# Fitting a minibinder to a Bacteroidota NUDIX hydrolase

This site on a NUDIX hydrolase from Bacteroidota posed a problem of mixed chemistry: a binder had to cover aromatic and aliphatic side chains while leaving nearby polar groups with hydrogen-bond partners. All structures and binding outcomes described here were computed, and none was measured in an assay.

Target sequence: MNLSQIVNQYSDKYLPHLSADIVIFGYKNDALHCLLLQFGDRWFLPGGHIEKNEDVGNAAERIVEARTSLQRKFLHFFNVFGNGERSFSEDFKRIFQAKGLEIDQNHPMLDRYVTLGYIALVEMDSVTPKVGSFDDDISWHPVNDLPAMVGDHEQILRNAQEYLVGLNEFSPVGHHLLPEYFTMPQLHKLNQTITGRDLDRSRFQKKMLALDIYKRHDEITTSVRGRNPYLYSYDGKDTLERR

Starting 69-residue binder: MDEVFKALKNPKALDKLLKKLDKDPEYNVEGSPEKAFKDLLKQYKENGGSDEDLQLILYFIPFEVMFGN

The predicted pose of the binder on its target:
């Protein structure tokens, strides 16, 4: 096998210069987390190529499963990243140099890429991510305590965080980060975490219930003085029927 | 991937790694990137650790890390 054979197999299979990168959010201990892959001393968003005859939404779903073993639960395109000088060659040159290995010159298969950014929302406790063959590790990181990330991947993550605030306000999606059954206090705390704002609990609950997208369950657990919050679940039937 | 980097510098480590990968079902699926990577490692060994084959491996790894599947 030579360089031309590798480049040709790659060029025959994939859309040139286009990729997708997925910001996978979770929620635990009152904090947003992001699922990252490790290679050397750097961390990466799960990413991949788009095949020549593949719809981009299908590619994003395939990439999440292939890189993390997660089944997507909620996936949403949010932005395109393609600074004219976008490159990862220097990052890998430094990684290999730390291992005593040198790349000759410009990487022929890491030429400038434009990437499609997707947000994924998962309930952290319901999933067990598994690392793929070429990554060193996979783990959840609090978004307020991120490790060193490659290239523009932290910028992509920060843009996804900002986008999630607007997305959740326009079309409430935050429940994808919670268990199937949740309380209004849990939803309230989650929305405060997403927005970074103090939200009046009573006004928040009134606003959420007025949306008529959550089903209340009559199961009441006993507690001291009967102050048990009710359980709710998302009623996607009404949302799907209006789309 | 630390095992791979050690193998690229040590012929005994490379032999051990290749024996391990020959037993791994994931590295024996035709048309997979895992199979292609194992074949590059075998070619590197067969050619006596040539600089050309080393560069092919060092080009292949970042591609799979950034854009695999």
């Amino acid at each position: 096998m030579n360089l031309s054979q590798i480049v040709n197999q790659y060029s025959d299979k994939y859309l040139p210069h286009l990729s997708a990168d997925i910001v996978i959010f979770g929620y635990k201990n009152d904090a947003l987390h992001c699922l990252l892959l490790q290679f050397g001393d750097r961390w990466f968003l799960p990413g991949g190529h788009i095949e020549k005859n593949e719809d981009v939404g299908n590619a994003a779903e395939r990439i999440v499963e292939a890189r993390t073993s997660l089944q997507r639960k909620f996936l949403h395109f949010f932005n395109v990243f393609g600074n004219g000088e976008r490159s990862f060659s220097e990052d890998f040159k430094r990684i290999f140099q730390a291992k005593g290995l040198e790349i000759d010159q410009n990487h022929p298969m890491l030429d400038r890429y434009v990437t499609l950014g997707y947000i994924a929302l998962v309930e952290m406790d319901s999933v067990t991510p598994k690392v793929g063959s070429f990554d060193d590790d996979i783990s959840w990181h609090p978004v307020n305590d991120l490790p060193a990330m490659v290239g523009d991947h932290e910028q992509i993550l920060r843009n996804a965080q900002e986008y999630l605030v607007g997305l959740n306000e326009f079309s409430p999606v935050g429940h994808h980060l919670l268990p199937e059954y949740f309380t209004m206090p849990q939803l309230h705390k989650l929305n405060q975490t997403i927005t970074g704002r103090d939200l009046d609990r009573s006004r928040f609950q009134k606003k959420m219930l007025a949306l008529d997208i959550y089903k209340r369950h009559d199961e009441i657990t006993t507690s001291v003085r009967g102050r048990n919050p009710y359980l709710y679940s998302y009623d996607g039937k009404d949302t799907l029927e209006r789309r | 991937m630390d095992e791979v980097f050690k193998a690229l510098k040590n012929p005994k480590a490379l032999d051990k790694l290749l024996k391990k990968l020959d037993k791994d079902p994931e590295y024996n699926v035709e048309g997979s990137p895992e199979k292609a990577f194992k074949d590059l490692l075998k070619q590197y060994k067969e050619n006596g650790g040539s600089d050309e084959d080393l560069q092919l491996i060092l080009y292949f790894i970042p591609f799979e890390v950034m854009f695999g599947n």

Each variant was made from the current lead, initially the starting binder, and compared with it. Mutated residues always belong to the binder.

## Phe5→Tyr/Pro33→Tyr

Phe5, in helix 1, lay against target Phe39, Phe96, Lys99 and Leu101, while Pro33, in helix 3, touched target Phe134. The variant ranked far lower and could not be placed reliably. A buried hydroxyl or the loss of proline's rigidity may have been responsible.

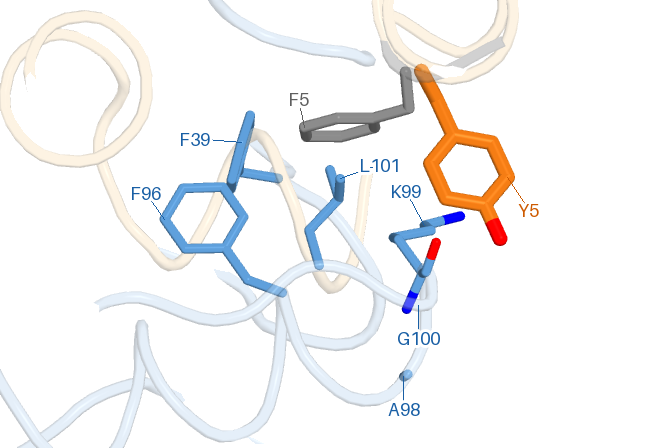
Phe5→Tyr overlaid on the earlier pose, with the old side chain gray, the new one orange and target residues, including Phe39, Phe96 and Leu101, blue. Dashes in these pictures mark polar contacts in a single prediction; the text counts only contacts that most of the models share.

## Leu56→Pro/Met66→Phe

In helix 4, Leu56 touched target Asn2, Leu3 and Ile6, and Met66 met target Phe88, Phe92 and Val150. The modelled interaction became much weaker, with no dependable binding geometry. Proline may have disrupted the helix, although the new ring could also have contributed.

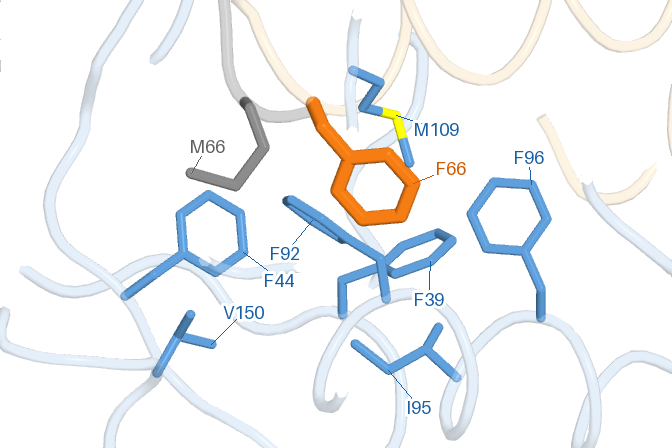
Met66→Phe near target Phe44, Phe92 and Val150.

## Ala36→Leu/Leu40→Phe

In helix 3, Ala36 grazed target Met1, and Leu40 rested on target Met1 and Ile6. This pair ranked far lower. No trustworthy complex emerged, perhaps because two larger side chains crowded one face of the helix.

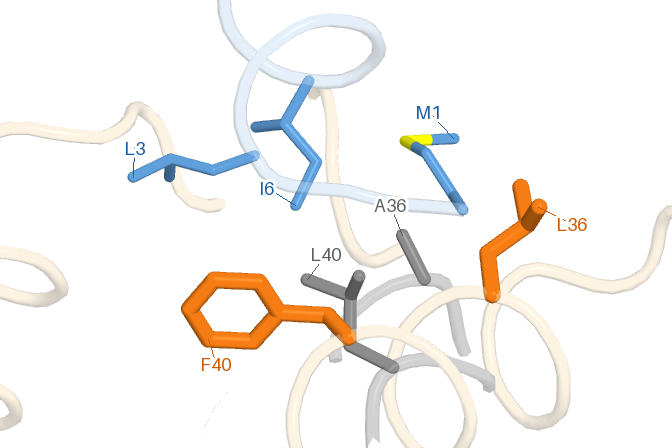
Ala36→Leu/Leu40→Phe beside target Met1, Leu3 and Ile6.

## Met1→Tyr/Pro62→Arg

The binder's Met1 touched target Phe39 and Phe134, its backbone hydrogen-bonding to Asp136. Pro62, in helix 4, faced target Phe92, Phe96, His107 and Leu110. The variant ranked lower.

Tyr1 kept both aromatic neighbors and bonded instead to the backbone of target Phe134. Arg62 hydrogen-bonded to target Ser89 but retained only Phe92 of its former partners. A long, charged side chain probably suited this largely nonpolar patch poorly, though its effect was not isolated.

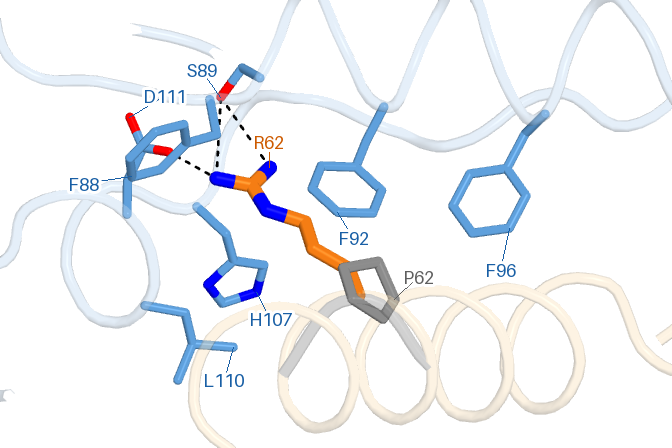
Pro62→Arg among target Ser89, Phe92, Phe96 and Leu110.

## Leu40→Met/Glu64→Gln

Leu40 contacted target Met1 and Ile6, while Glu64, in helix 4, lay against target Phe134. The modelled interaction grew stronger, and this variant became the current lead.

Met40 reached target Leu3, Ile6 and Val7. Gln64 added a hydrogen bond to target Tyr10, and binder Pro33 shifted onto that same ring. Methionine's flexibility and a neutral amide among aromatic rings may each have helped.

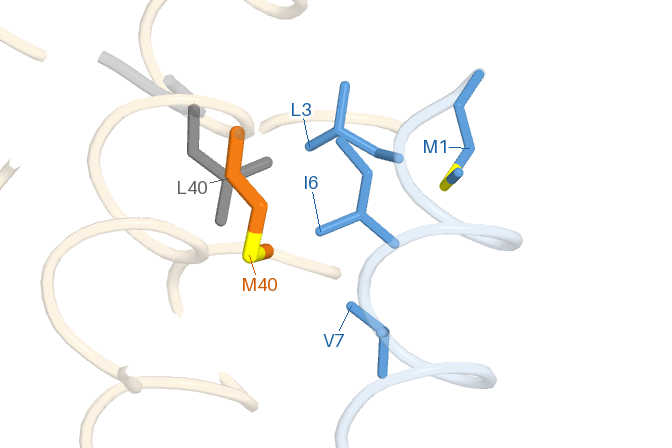
Leu40→Met with target Met1, Leu3, Ile6 and Val7.

## Phe5→Leu/Phe37→Leu

Phe5 occupied the patch around target Phe39 and Phe96, and Phe37, in helix 3, met target Phe134. The ranking fell steeply. The binder's placement became uncertain, suggesting that at least one ring supplied packing that leucine could not.

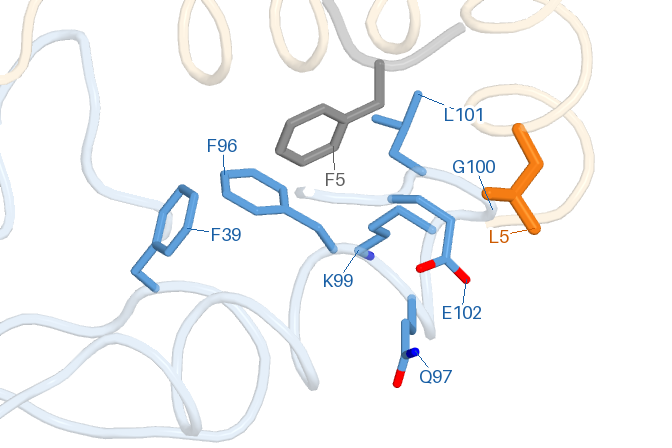
Phe5→Leu overlaid on the earlier pose, near target Phe39, Phe96 and Leu101.

## Met66→Tyr

In the current lead, Met66 sat among target Phe44, Phe88, Phe92 and Val150. This single mutation greatly weakened the modelled interaction. Tyr66 kept only Phe88 and Phe92, so a rigid ring with a polar tip apparently fitted the pocket less well than a flexible thioether.

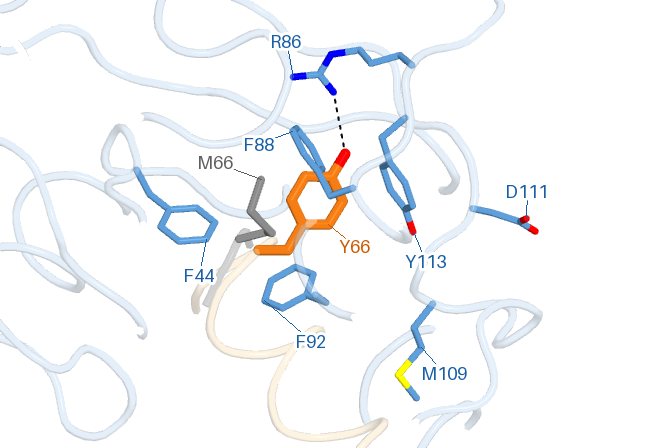
Met66→Tyr among target Phe44, Phe88 and Phe92.

## Glu34→Ser/Met66→Phe

Glu34, in helix 3, hydrogen-bonded to target Ser133, while Met66 occupied its aromatic pocket. The variant ranked far below the current lead.

Ser34 lost that bond, and binder Gln55 lost its bonds to the backbone of target Glu102 and Asp104. Phe66 kept methionine's neighbors. The polar losses could explain the decline, but a poor fit of the ring remained possible.

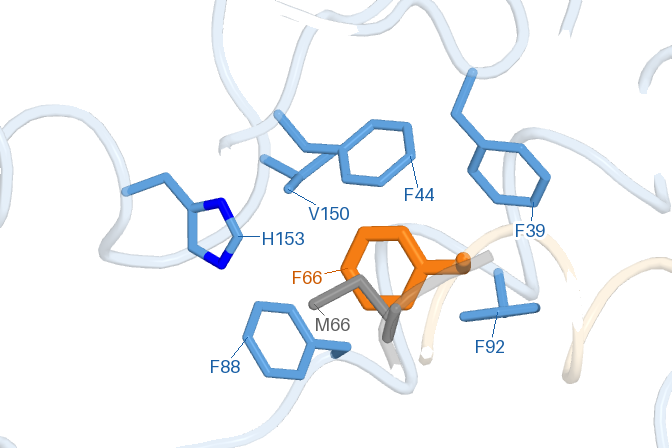
Met66→Phe with target Phe44, Phe88, Phe92 and Val150.

## Phe60→Leu/Phe63→Tyr

Both helix 4 rings touched target Tyr10; Phe60 also met target Phe134, and Phe63 met target Ser11, His49 and Met109. A much weaker modelled interaction resulted. Leu60 had no persistent target contact, whereas Tyr63 kept most of its partners. Lost packing at position 60 was a plausible cause, although the added hydroxyl may also have been costly.

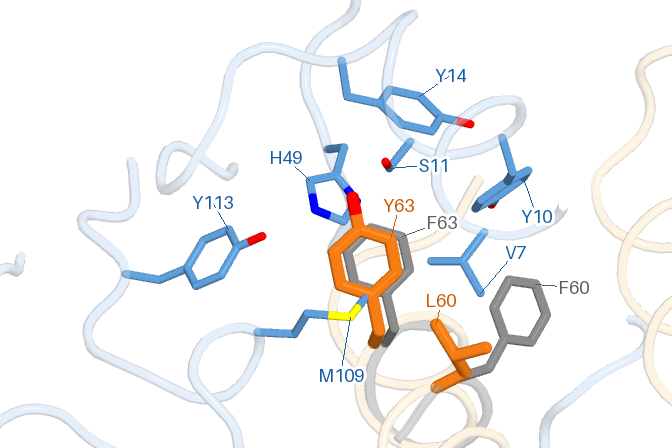
Phe60→Leu/Phe63→Tyr near target Tyr10, His49 and Met109.

## Leu8→Ala/Met66→Val

Leu8, in helix 1, only brushed target Leu101, while Met66 reached into the pocket lined by target Phe44 and Val150. This variant ranked far lower. Ala8 made no lasting contact, and Val66 touched only target Phe88 and Phe92. Valine was probably too short, though trimming Leu8 might also have loosened the binder's fold.

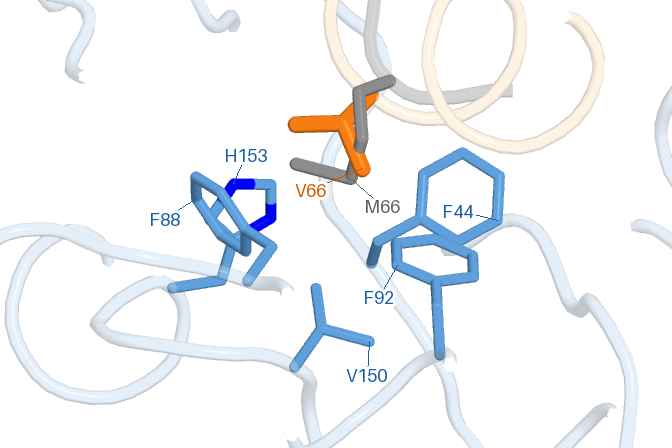
Met66→Val among target Phe44, Phe88, Phe92 and Val150.

## Lys19→Asp/Phe37→Leu

Lys19, in helix 2, had no regular target partner, and Phe37 touched target Phe134. The ranking was essentially unchanged, so the current lead was retained. Asp19 stayed out of the interface, and Leu37 still reached Phe134. This tolerance pointed to Phe5→Leu as the likelier cause of the earlier Phe5→Leu/Phe37→Leu decline.

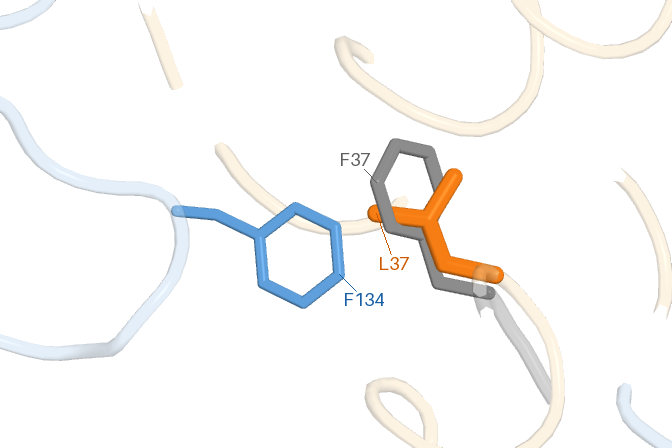
Phe37→Leu beside target Phe134.

## Ile61→Tyr/Phe67→His

In helix 4, Ile61 touched target Phe39 and Phe96. Phe67 lay against target Ser19, Gly48, His49 and Tyr113, its backbone hydrogen-bonding to His49. The modelled interaction weakened sharply.

Tyr61 kept its partners and added target Phe134, but His67 touched only target Tyr14. The smaller, more polar ring probably failed to anchor the helix end, though crowding by Tyr61 could not be excluded.

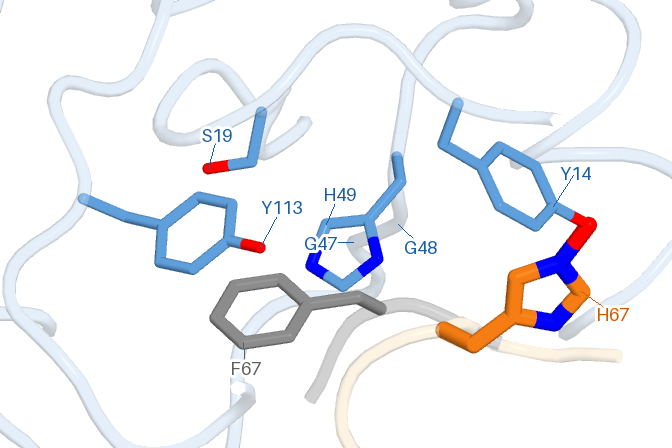
Phe67→His with target Tyr14, Ser19, His49 and Tyr113.

## Pro33→Thr

Pro33 rested on target Tyr10. Replacing it sent the ranking far lower and left no reliable model of the complex. Contacts therefore offered no explanation, but proline may have set the geometry at the start of helix 3, consistent with the earlier Pro33→Tyr variant.

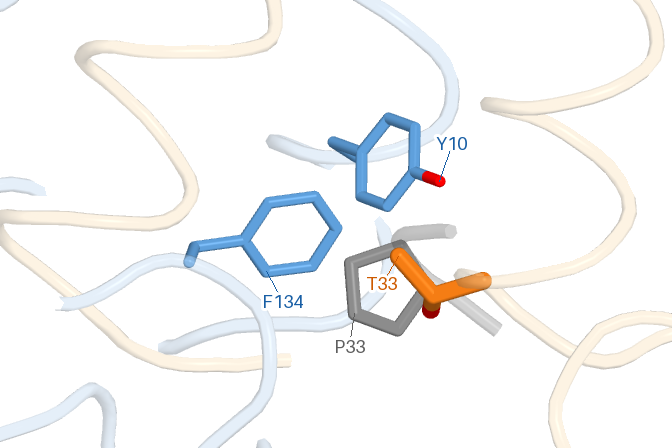
Pro33→Thr near target Tyr10 and Phe134.

## Ala36→Thr/Tyr59→Ala

Ala36 lightly touched target Ile6 and Tyr10. Tyr59, in helix 4, met target His107 and Leu110 and hydrogen-bonded to the Gln105 backbone. The variant ranked higher and became the current lead.

Thr36 settled against target Tyr10, Ala59 touched target His107 and Met109, and binder Asn69 gained a backbone hydrogen bond with target Gly47. Modest added bulk at position 36, reduced bulk at 59, or both may have improved the seating of the helices.

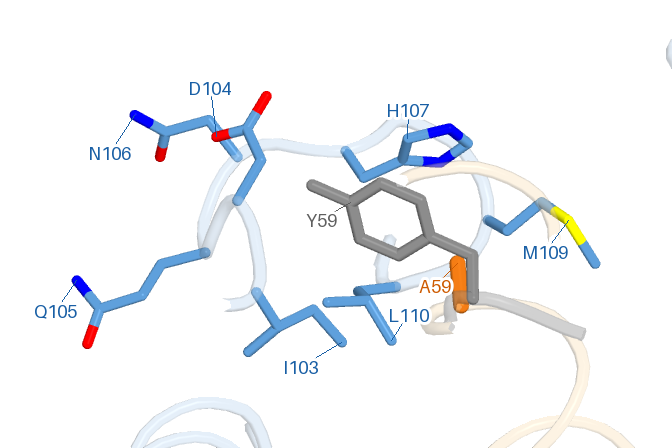
Tyr59→Ala beside target Gln105, His107, Met109 and Leu110.

## Pro62→Ala

Pro62 contacted target Phe92, Phe96 and Leu110. The modelled interaction strengthened, and the mutation was kept.

Ala62 touched only Phe92, and binder Met66 lost target Val150, so contacts did not explain the gain. Alanine restores a backbone NH and favors helices; it may have regularized helix 4 without arginine's bulk and charge.

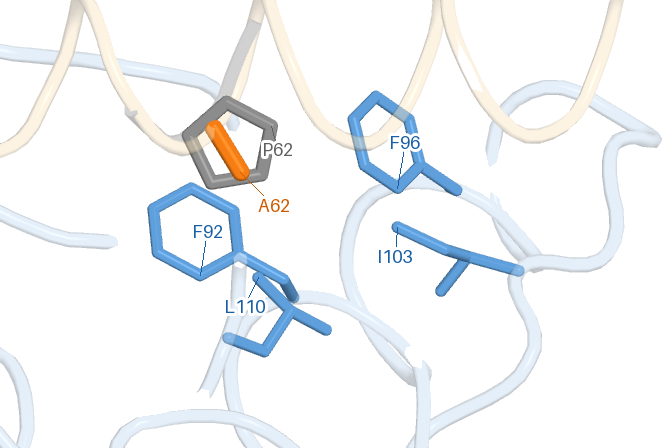
Pro62→Ala with target Phe92, Phe96 and Leu110.

## Leu40→Met/Glu64→Gln/Ala36→Thr/Tyr59→Ala/Pro62→Ala

The best design carried these five mutations and ranked far higher than the starting binder, with a confidently predicted interface.

Final sequence: MDEVFKALKNPKALDKLLKKLDKDPEYNVEGSPEKTFKDMLKQYKENGGSDEDLQLILAFIAFQVMFGN

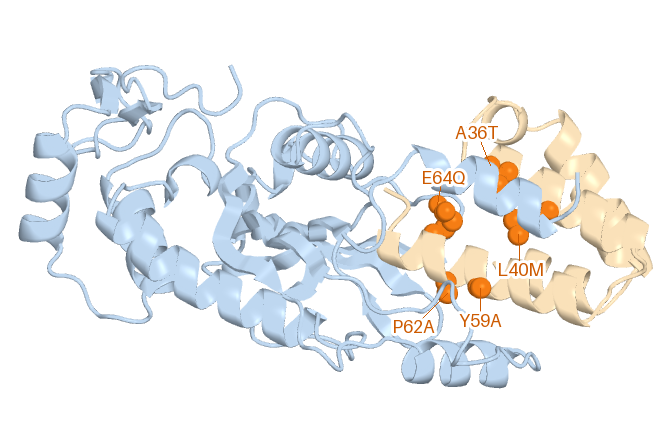
The whole final complex, with the target pale blue, the binder pale orange and side chains that differ from the start as orange spheres.

## What this target wants from a binder

The predictions favored a closely fitted nonpolar face. Binder Phe5 and Ile61 covered target Phe39 and Phe96, while binder Phe60, Phe63 and Phe67 spanned the surface around target Tyr10, Met109 and His49. The pocket of target Phe44, Phe88 and Phe92 appeared to prefer a long, flexible methionine at position 66.

Around this core, the models favored proline at binder position 33 and alanine at 62. Flexible Met40 with neutral Gln64, and compact Thr36 with small Ala59, were supported only as pairs. Binder Asp2, Glu34 and Gln55 supplied polar contacts, and position 37 appeared to tolerate leucine.

The predictions argued most directly against tyrosine at 66 and threonine at 33. Paired mutations also cautioned against replacing Phe5, Phe60 or Phe67, crowding positions 36 and 40 together, placing arginine at 62, or introducing proline into helix 4.